# Mutating a minibinder against a Sphingomonas DUF3768 protein

The target was a DUF3768 domain-containing protein from Sphingomonas.

Target sequence: MPKDLRRAATIARLTEEFRFTGRGGEMYMTAGVAALPLATQRLIMDTVQLPGEFGPDNNPYFEGDFQAMTVHGHRVFWKIDYYPPDDDPSRDPDPADPAAVKRVLTIMLAEEY

Starting binder: EDIFRFNFSLDPGDVFSVEFRRFDDGTVSAVMRDSKGDVLFEATGSFDDDDFSFSVEVSKDFPDGLDLEDLLENLLLAFFFFLRRA

All structures and binding effects here are model predictions, and experiments might show something different.

## Ile3 to Leu

With Ile3 to Leu in place, the binder was predicted to hold the target more loosely. Ile3, on the binder's first strand, had only grazed target Gly22, and the variant had no reliable pose. So slight a contact did not explain the loss.

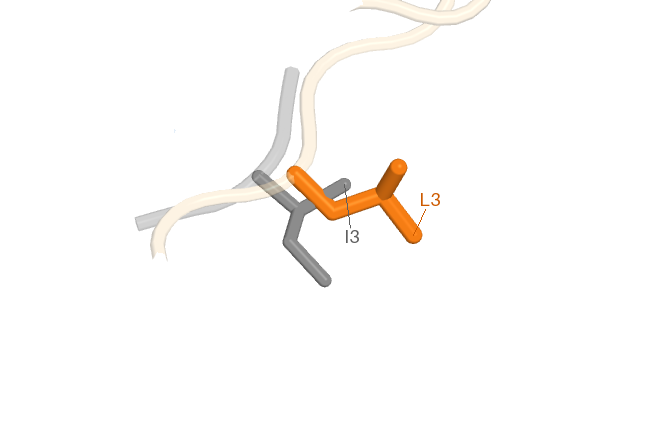
Ile3 to Leu, with the old side chain gray and the new one orange; target residues, blue in these close-ups, are too distant to appear here. The close-ups each come from a single predicted structure, whose polar contacts are dashed; a bond that most other predictions lack is treated as absent in the text.

## Ile3 to Ala and Glu73 to Gln

The predicted affinity of the Ile3 to Ala, Glu73 to Gln variant was roughly maintained. Glu73, on the binder's helix, had rested against target Leu38. The variant could not be placed confidently, so its contacts were unknown, and the starting design remained the baseline.

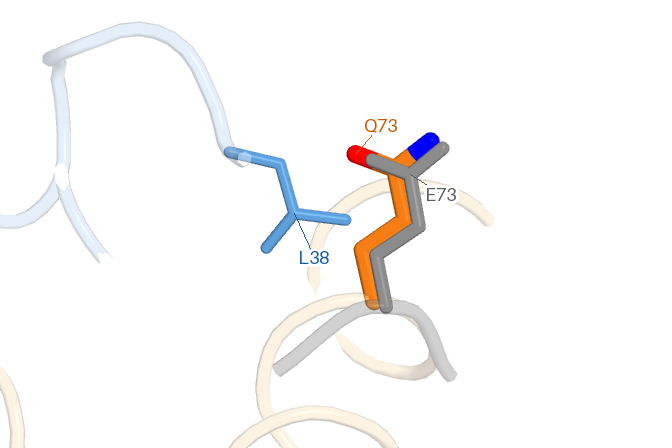
Glu73 to Gln, with target Leu38.

## Asn7 to Asp and Phe81 to Arg

After Asn7 to Asp and Phe81 to Arg, computed affinity was reduced. Binder Asn7 had paired backbone to backbone with target Met27 and Met29, while Phe81 had packed against target Met27, Met45 and Gln49. No dependable pose emerged. Burying a charge among methionines was a plausible cost, but either mutation could have been responsible.

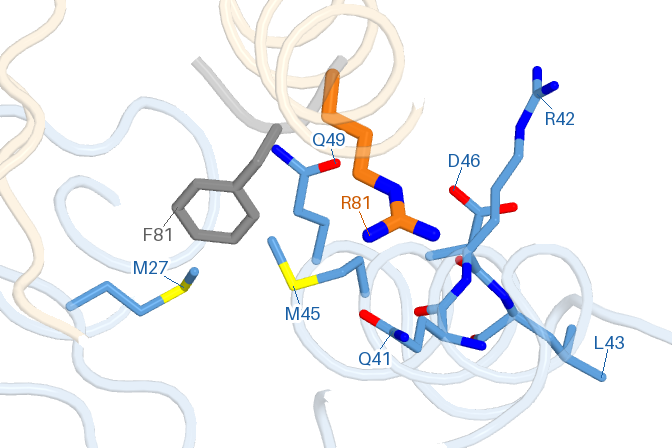
Phe81 to Arg, laid onto the baseline's pose, with target residues including Met27, Met45 and Gln49.

## Phe6 to Leu and Phe80 to Leu

Phe6 to Leu with Phe80 to Leu tended to worsen modelled binding. The binder's Phe6 had covered target Met27, Met29 and Met45, and its Phe80 had lain against target Arg42 and Asp46. The smaller leucines may have filled these spaces less well, though the pose was too uncertain to tell.

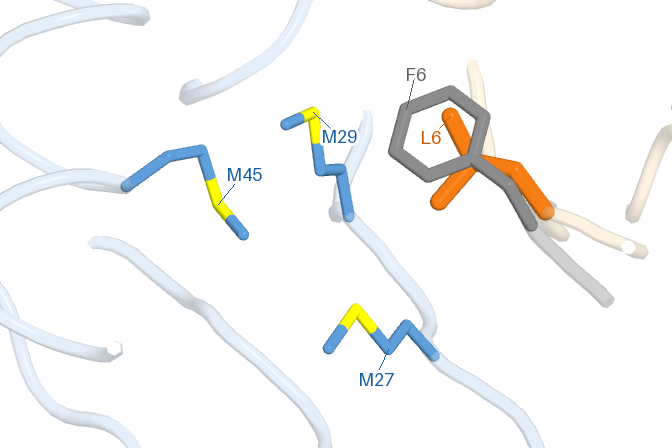
Phe6 to Leu, with target Met27, Met29 and Met45.

## Arg22 to Met

For Arg22 to Met, the model expected binding to hold about level. Arg22, on the binder's second strand, had sat near the like charge of target Arg23, whereas methionine made no lasting contact. That repulsion apparently mattered little, and the mutation was not kept.

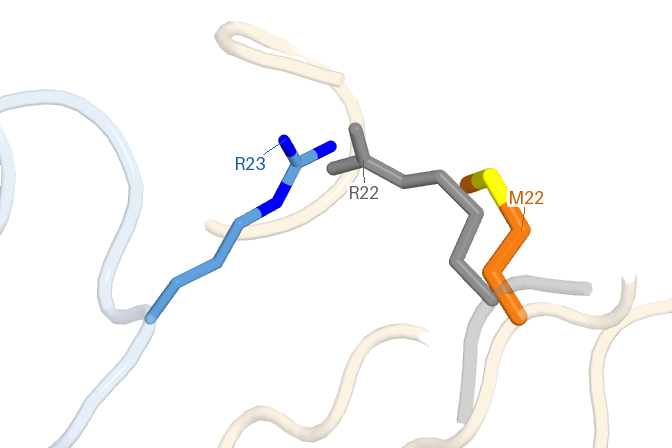
Arg22 to Met, with target Arg23.

## Asn7 to His and Arg85 to Asn

Asn7 to His with Arg85 to Asn greatly improved predicted affinity. Like the asparagine before it, binder His7 paired with the target strand and packed on Tyr28, but it also hydrogen-bonded to target Glu26. At the end of the binder's helix, Arg85 had made no stable contact, whereas Asn85 nestled against target Phe20 and Thr21 and hydrogen-bonded to the Phe20 backbone. Binder Arg84 also gained a hydrogen bond to target Gln49.

Either mutation or both could have supplied the gain, and the pair became the new baseline.

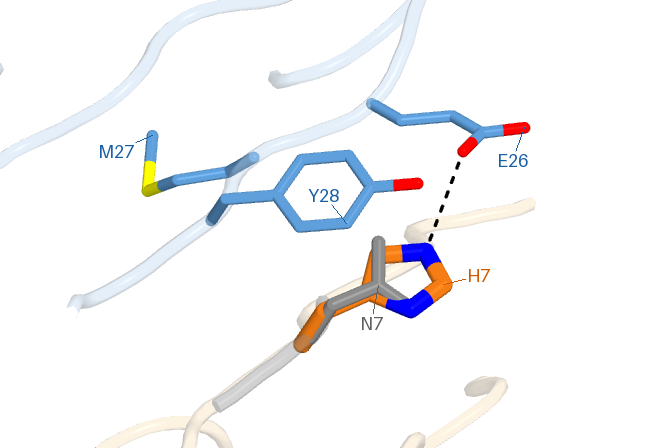
Asn7 to His, with target Glu26, Met27 and Tyr28.

## Arg5 to Thr

Once Arg5 became Thr, the binder was predicted to bind less tightly. Both binder residues packed on target Glu26 and made a backbone hydrogen bond to Met27, so the contacts offered no explanation. Losing a positive charge near the glutamate was one possibility.

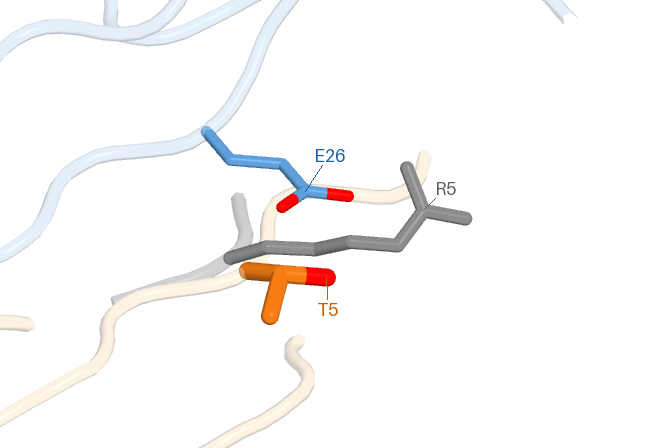
Arg5 to Thr, with target Glu26.

## Phe6 to Lys

The Phe6 to Lys variant's computed affinity decreased sharply. In the baseline, the binder's ring had packed on target Met29 and Met45, while the lysine variant found no convincing pose. Methionine sulfurs sit well against aromatic rings, and this greasy patch probably could not repay the cost of stripping water from a charge.

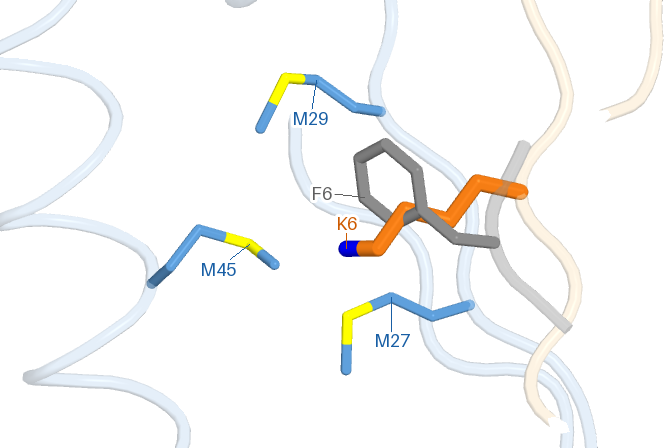
Phe6 to Lys, laid onto the baseline's pose, with target Met27, Met29 and Met45.

## Phe80 to Tyr and Phe81 to Trp

Predicted affinity after Phe80 to Tyr and Phe81 to Trp was lower. Binder Tyr80 stayed on target Arg42 and added packing and a hydrogen bond with Asp46, and Trp81 kept the phenylalanine's partners. Elsewhere, though, binder Glu73 lost touch with target Leu38. The larger rings may have shifted the helix enough to outweigh the new bond.

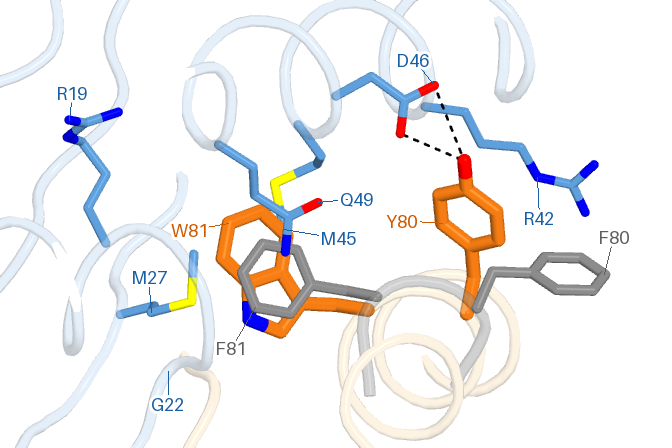
Phe80 to Tyr and Phe81 to Trp, with target residues including Met27, Arg42, Met45, Asp46 and Gln49.

## Asn74 to Arg

Asn74 to Arg strengthened modelled binding by a wide margin. Asn74, on the binder's helix, had only brushed target Ala34 and Gln41, but arginine hydrogen-bonded to the Ala34 backbone. Its length probably let it reach a carbonyl that asparagine could not. The mutation joined the baseline.

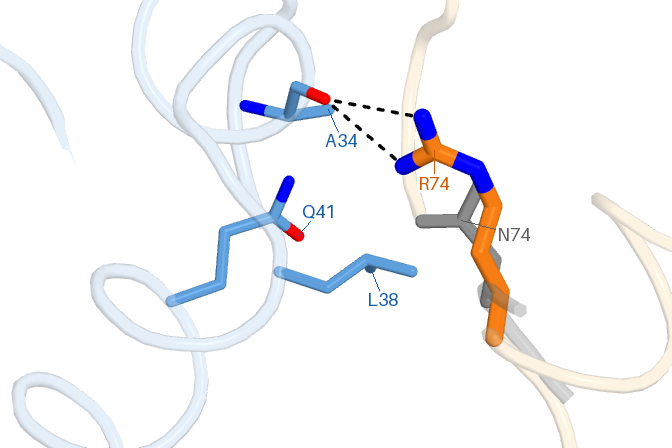
Asn74 to Arg, with target Ala34, Leu38 and Gln41.

## Phe6 to Trp

For Phe6 to Trp, the model expected binding to fall. Tryptophan touched the same target residues, Met27, Met29 and Met45, and binder Asn85 even gained a hydrogen bond to target Gln49. The contacts did not account for the drop, though the bulkier ring may have fitted less comfortably.

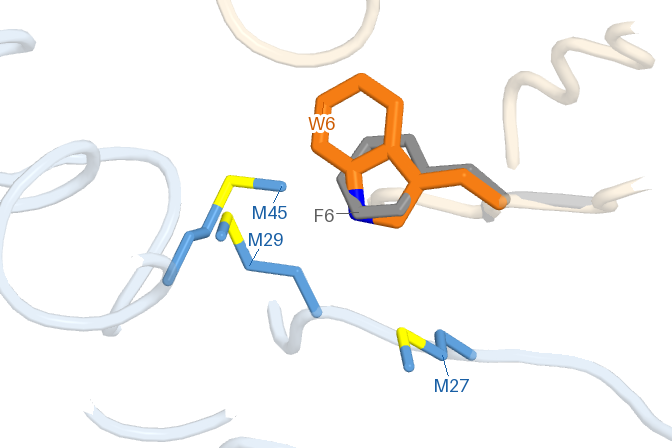
Phe6 to Trp, with target Met27, Met29 and Met45.

## Asp2 to Leu and Arg84 to Lys

Asp2 to Leu with Arg84 to Lys weakened predicted affinity. Binder Leu2 still packed on target Arg23 but could not form aspartate's salt bridge. Binder Lys84 preserved the salt bridge to target Asp46, yet lost arginine's hydrogen bond to Gln49 and its packing on Gln49 and Leu50. Either loss could have mattered.

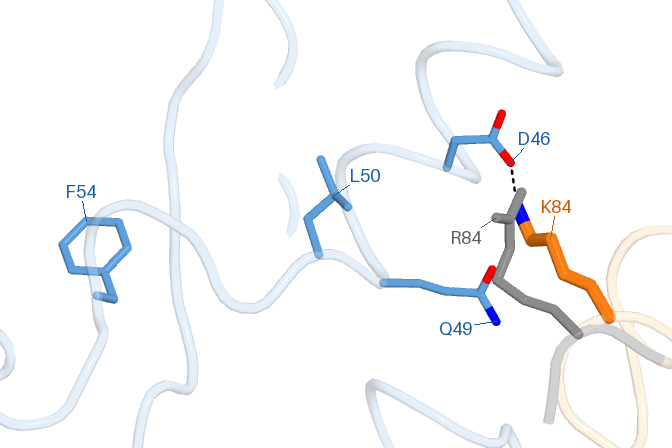
Arg84 to Lys, with target Asp46, Gln49, Leu50 and Phe54.

## Leu10 to Glu and Arg84 to Glu

Carrying Leu10 to Glu and Arg84 to Glu, the binder was predicted to bind far more loosely. Binder Leu10 had only skimmed target Ala31, and Glu10 made no persistent contact. Binder Glu84 gave up arginine's contacts and placed a negative charge beside target Asp46. That reversal was the likelier cause, although it was not tested alone.

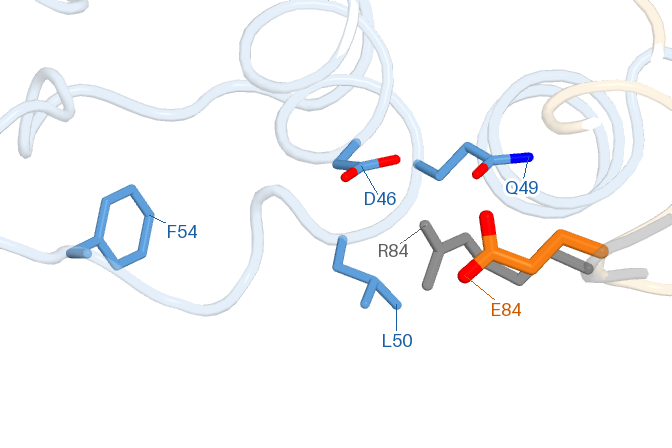
Arg84 to Glu, with target Asp46, Gln49, Leu50 and Phe54.

## Phe8 to His

The Phe8 to His variant's modelled affinity dropped steeply. Both rings made only glancing contact with target Met29, and binder Ser9 actually gained contacts with target Thr30 and Ala31. This left the result unexplained; perhaps the more hydrophobic phenylalanine had supported the binder's own fold.

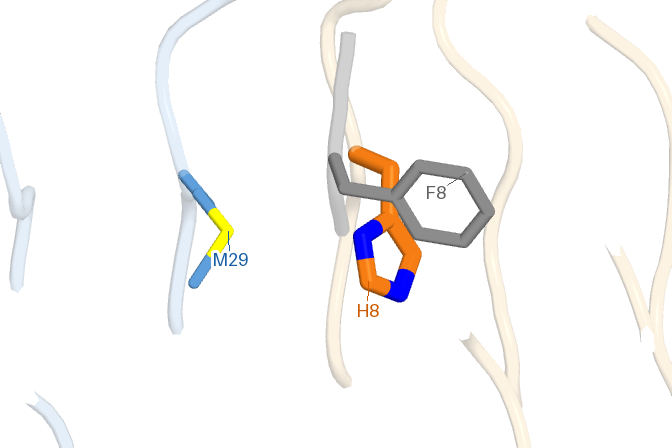
Phe8 to His, with target Met29.

## Leu77 to Trp and Phe80 to Trp

After Leu77 to Trp and Phe80 to Trp, computed affinity was much reduced. Binder Trp77 still met target Gln41, Arg42 and Met45, and Trp80 still met Arg42. However, binder Phe6 came away from target Met27 and Met45, and binder Phe81 lost its backbone hydrogen bond to target Gln49. The added bulk seemed to prop the interface open.

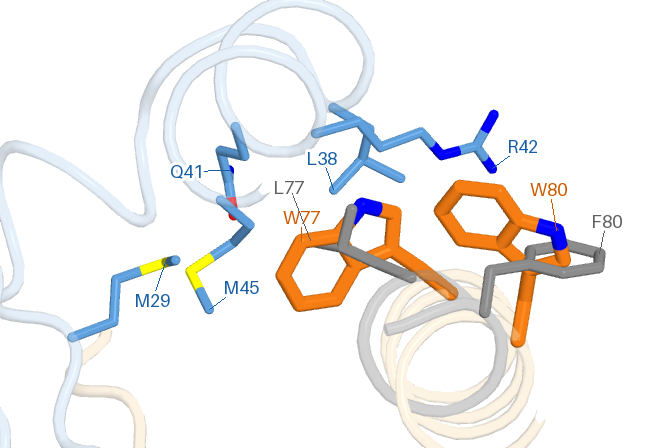
Leu77 to Trp and Phe80 to Trp, with target residues including Gln41, Arg42 and Met45.

## Phe6 to Val and Phe82 to Glu

Phe6 to Val with Phe82 to Glu tended to weaken predicted binding. Binder Val6 scarcely reached target Met27 and Met29 and lost Met45. On the binder's helix, Glu82 turned a faint contact with target Arg23 into a salt bridge. Given the other results at position 6, the lost packing probably outweighed that gain.

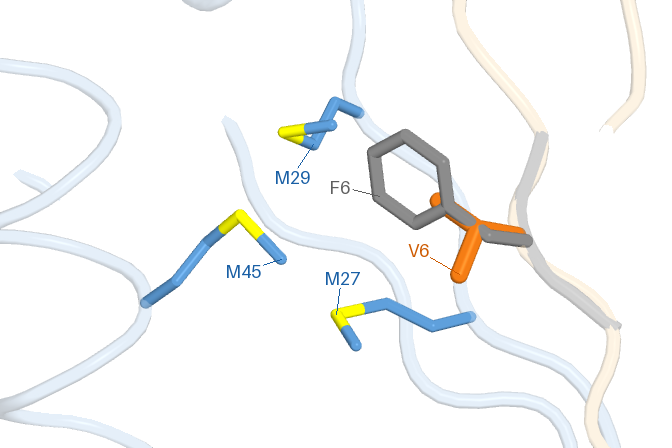
Phe6 to Val, with target Met27, Met29 and Met45.

## Ala86 to Asn

For Ala86 to Asn, the model expected binding to stay much the same. The binder's terminal alanine had made no regular contact, whereas asparagine hydrogen-bonded to target Arg23 and the Thr21 backbone. Binder Arg84 meanwhile lost its packing on target Leu50. Bonds at an exposed chain end may do little better than water, and the mutation was not kept.

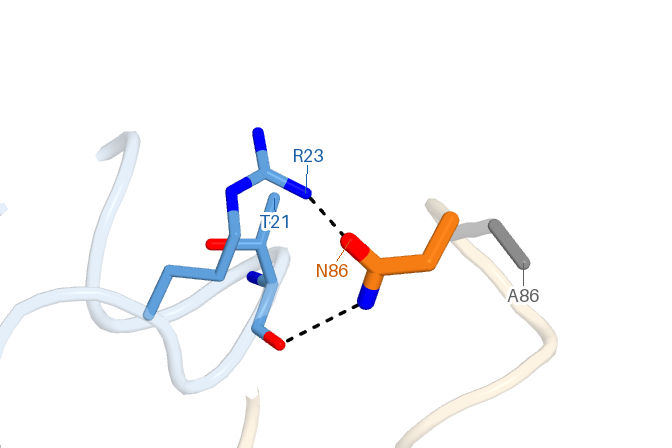
Ala86 to Asn, with target Thr21 and Arg23.

## The final design and what the target wants

The best design carried Asn7 to His, Asn74 to Arg and Arg85 to Asn. Its interface was modelled with confidence, and its predicted binding was far better than at the start.

Final binder: EDIFRFHFSLDPGDVFSVEFRRFDDGTVSAVMRDSKGDVLFEATGSFDDDDFSFSVEVSKDFPDGLDLEDLLERLLLAFFFFLRNA

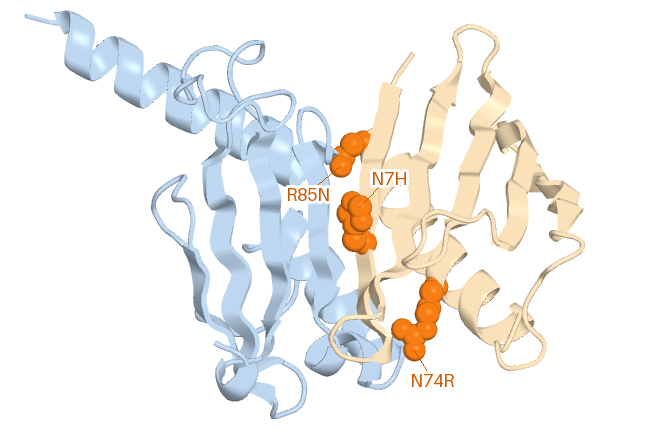
The final complex, with the target pale blue, the binder pale orange and the mutated side chains as orange spheres.

The predictions favored a binder strand whose positions 5, 7 and 9 paired with the backbone of target Met27 and Met29, alongside a hydrophobic core over Met27, Met29 and Met45. Binder Phe6 suited that patch better than lysine or tryptophan, and probably better than leucine or valine. Binder Phe4, Leu77, Phe80 and Phe81 completed the packing, and Arg5 and Phe8 were worth keeping for less obvious reasons.

Around the rim, the model preferred polar side chains that could reach specific partners. The clearest case was binder Arg74 at the backbone of target Ala34. As a pair, His7 by target Glu26 and Asn85 by target Phe20 also helped. Evidence from double mutations supported keeping Arg84 against target Asp46 and Gln49, and Asp2 against target Arg23.

The predictions argued against charge in the methionine patch, an acid facing target Asp46, and larger rings along the binder's helix. An extra hydrogen bond or salt bridge was not enough when the surrounding packing suffered.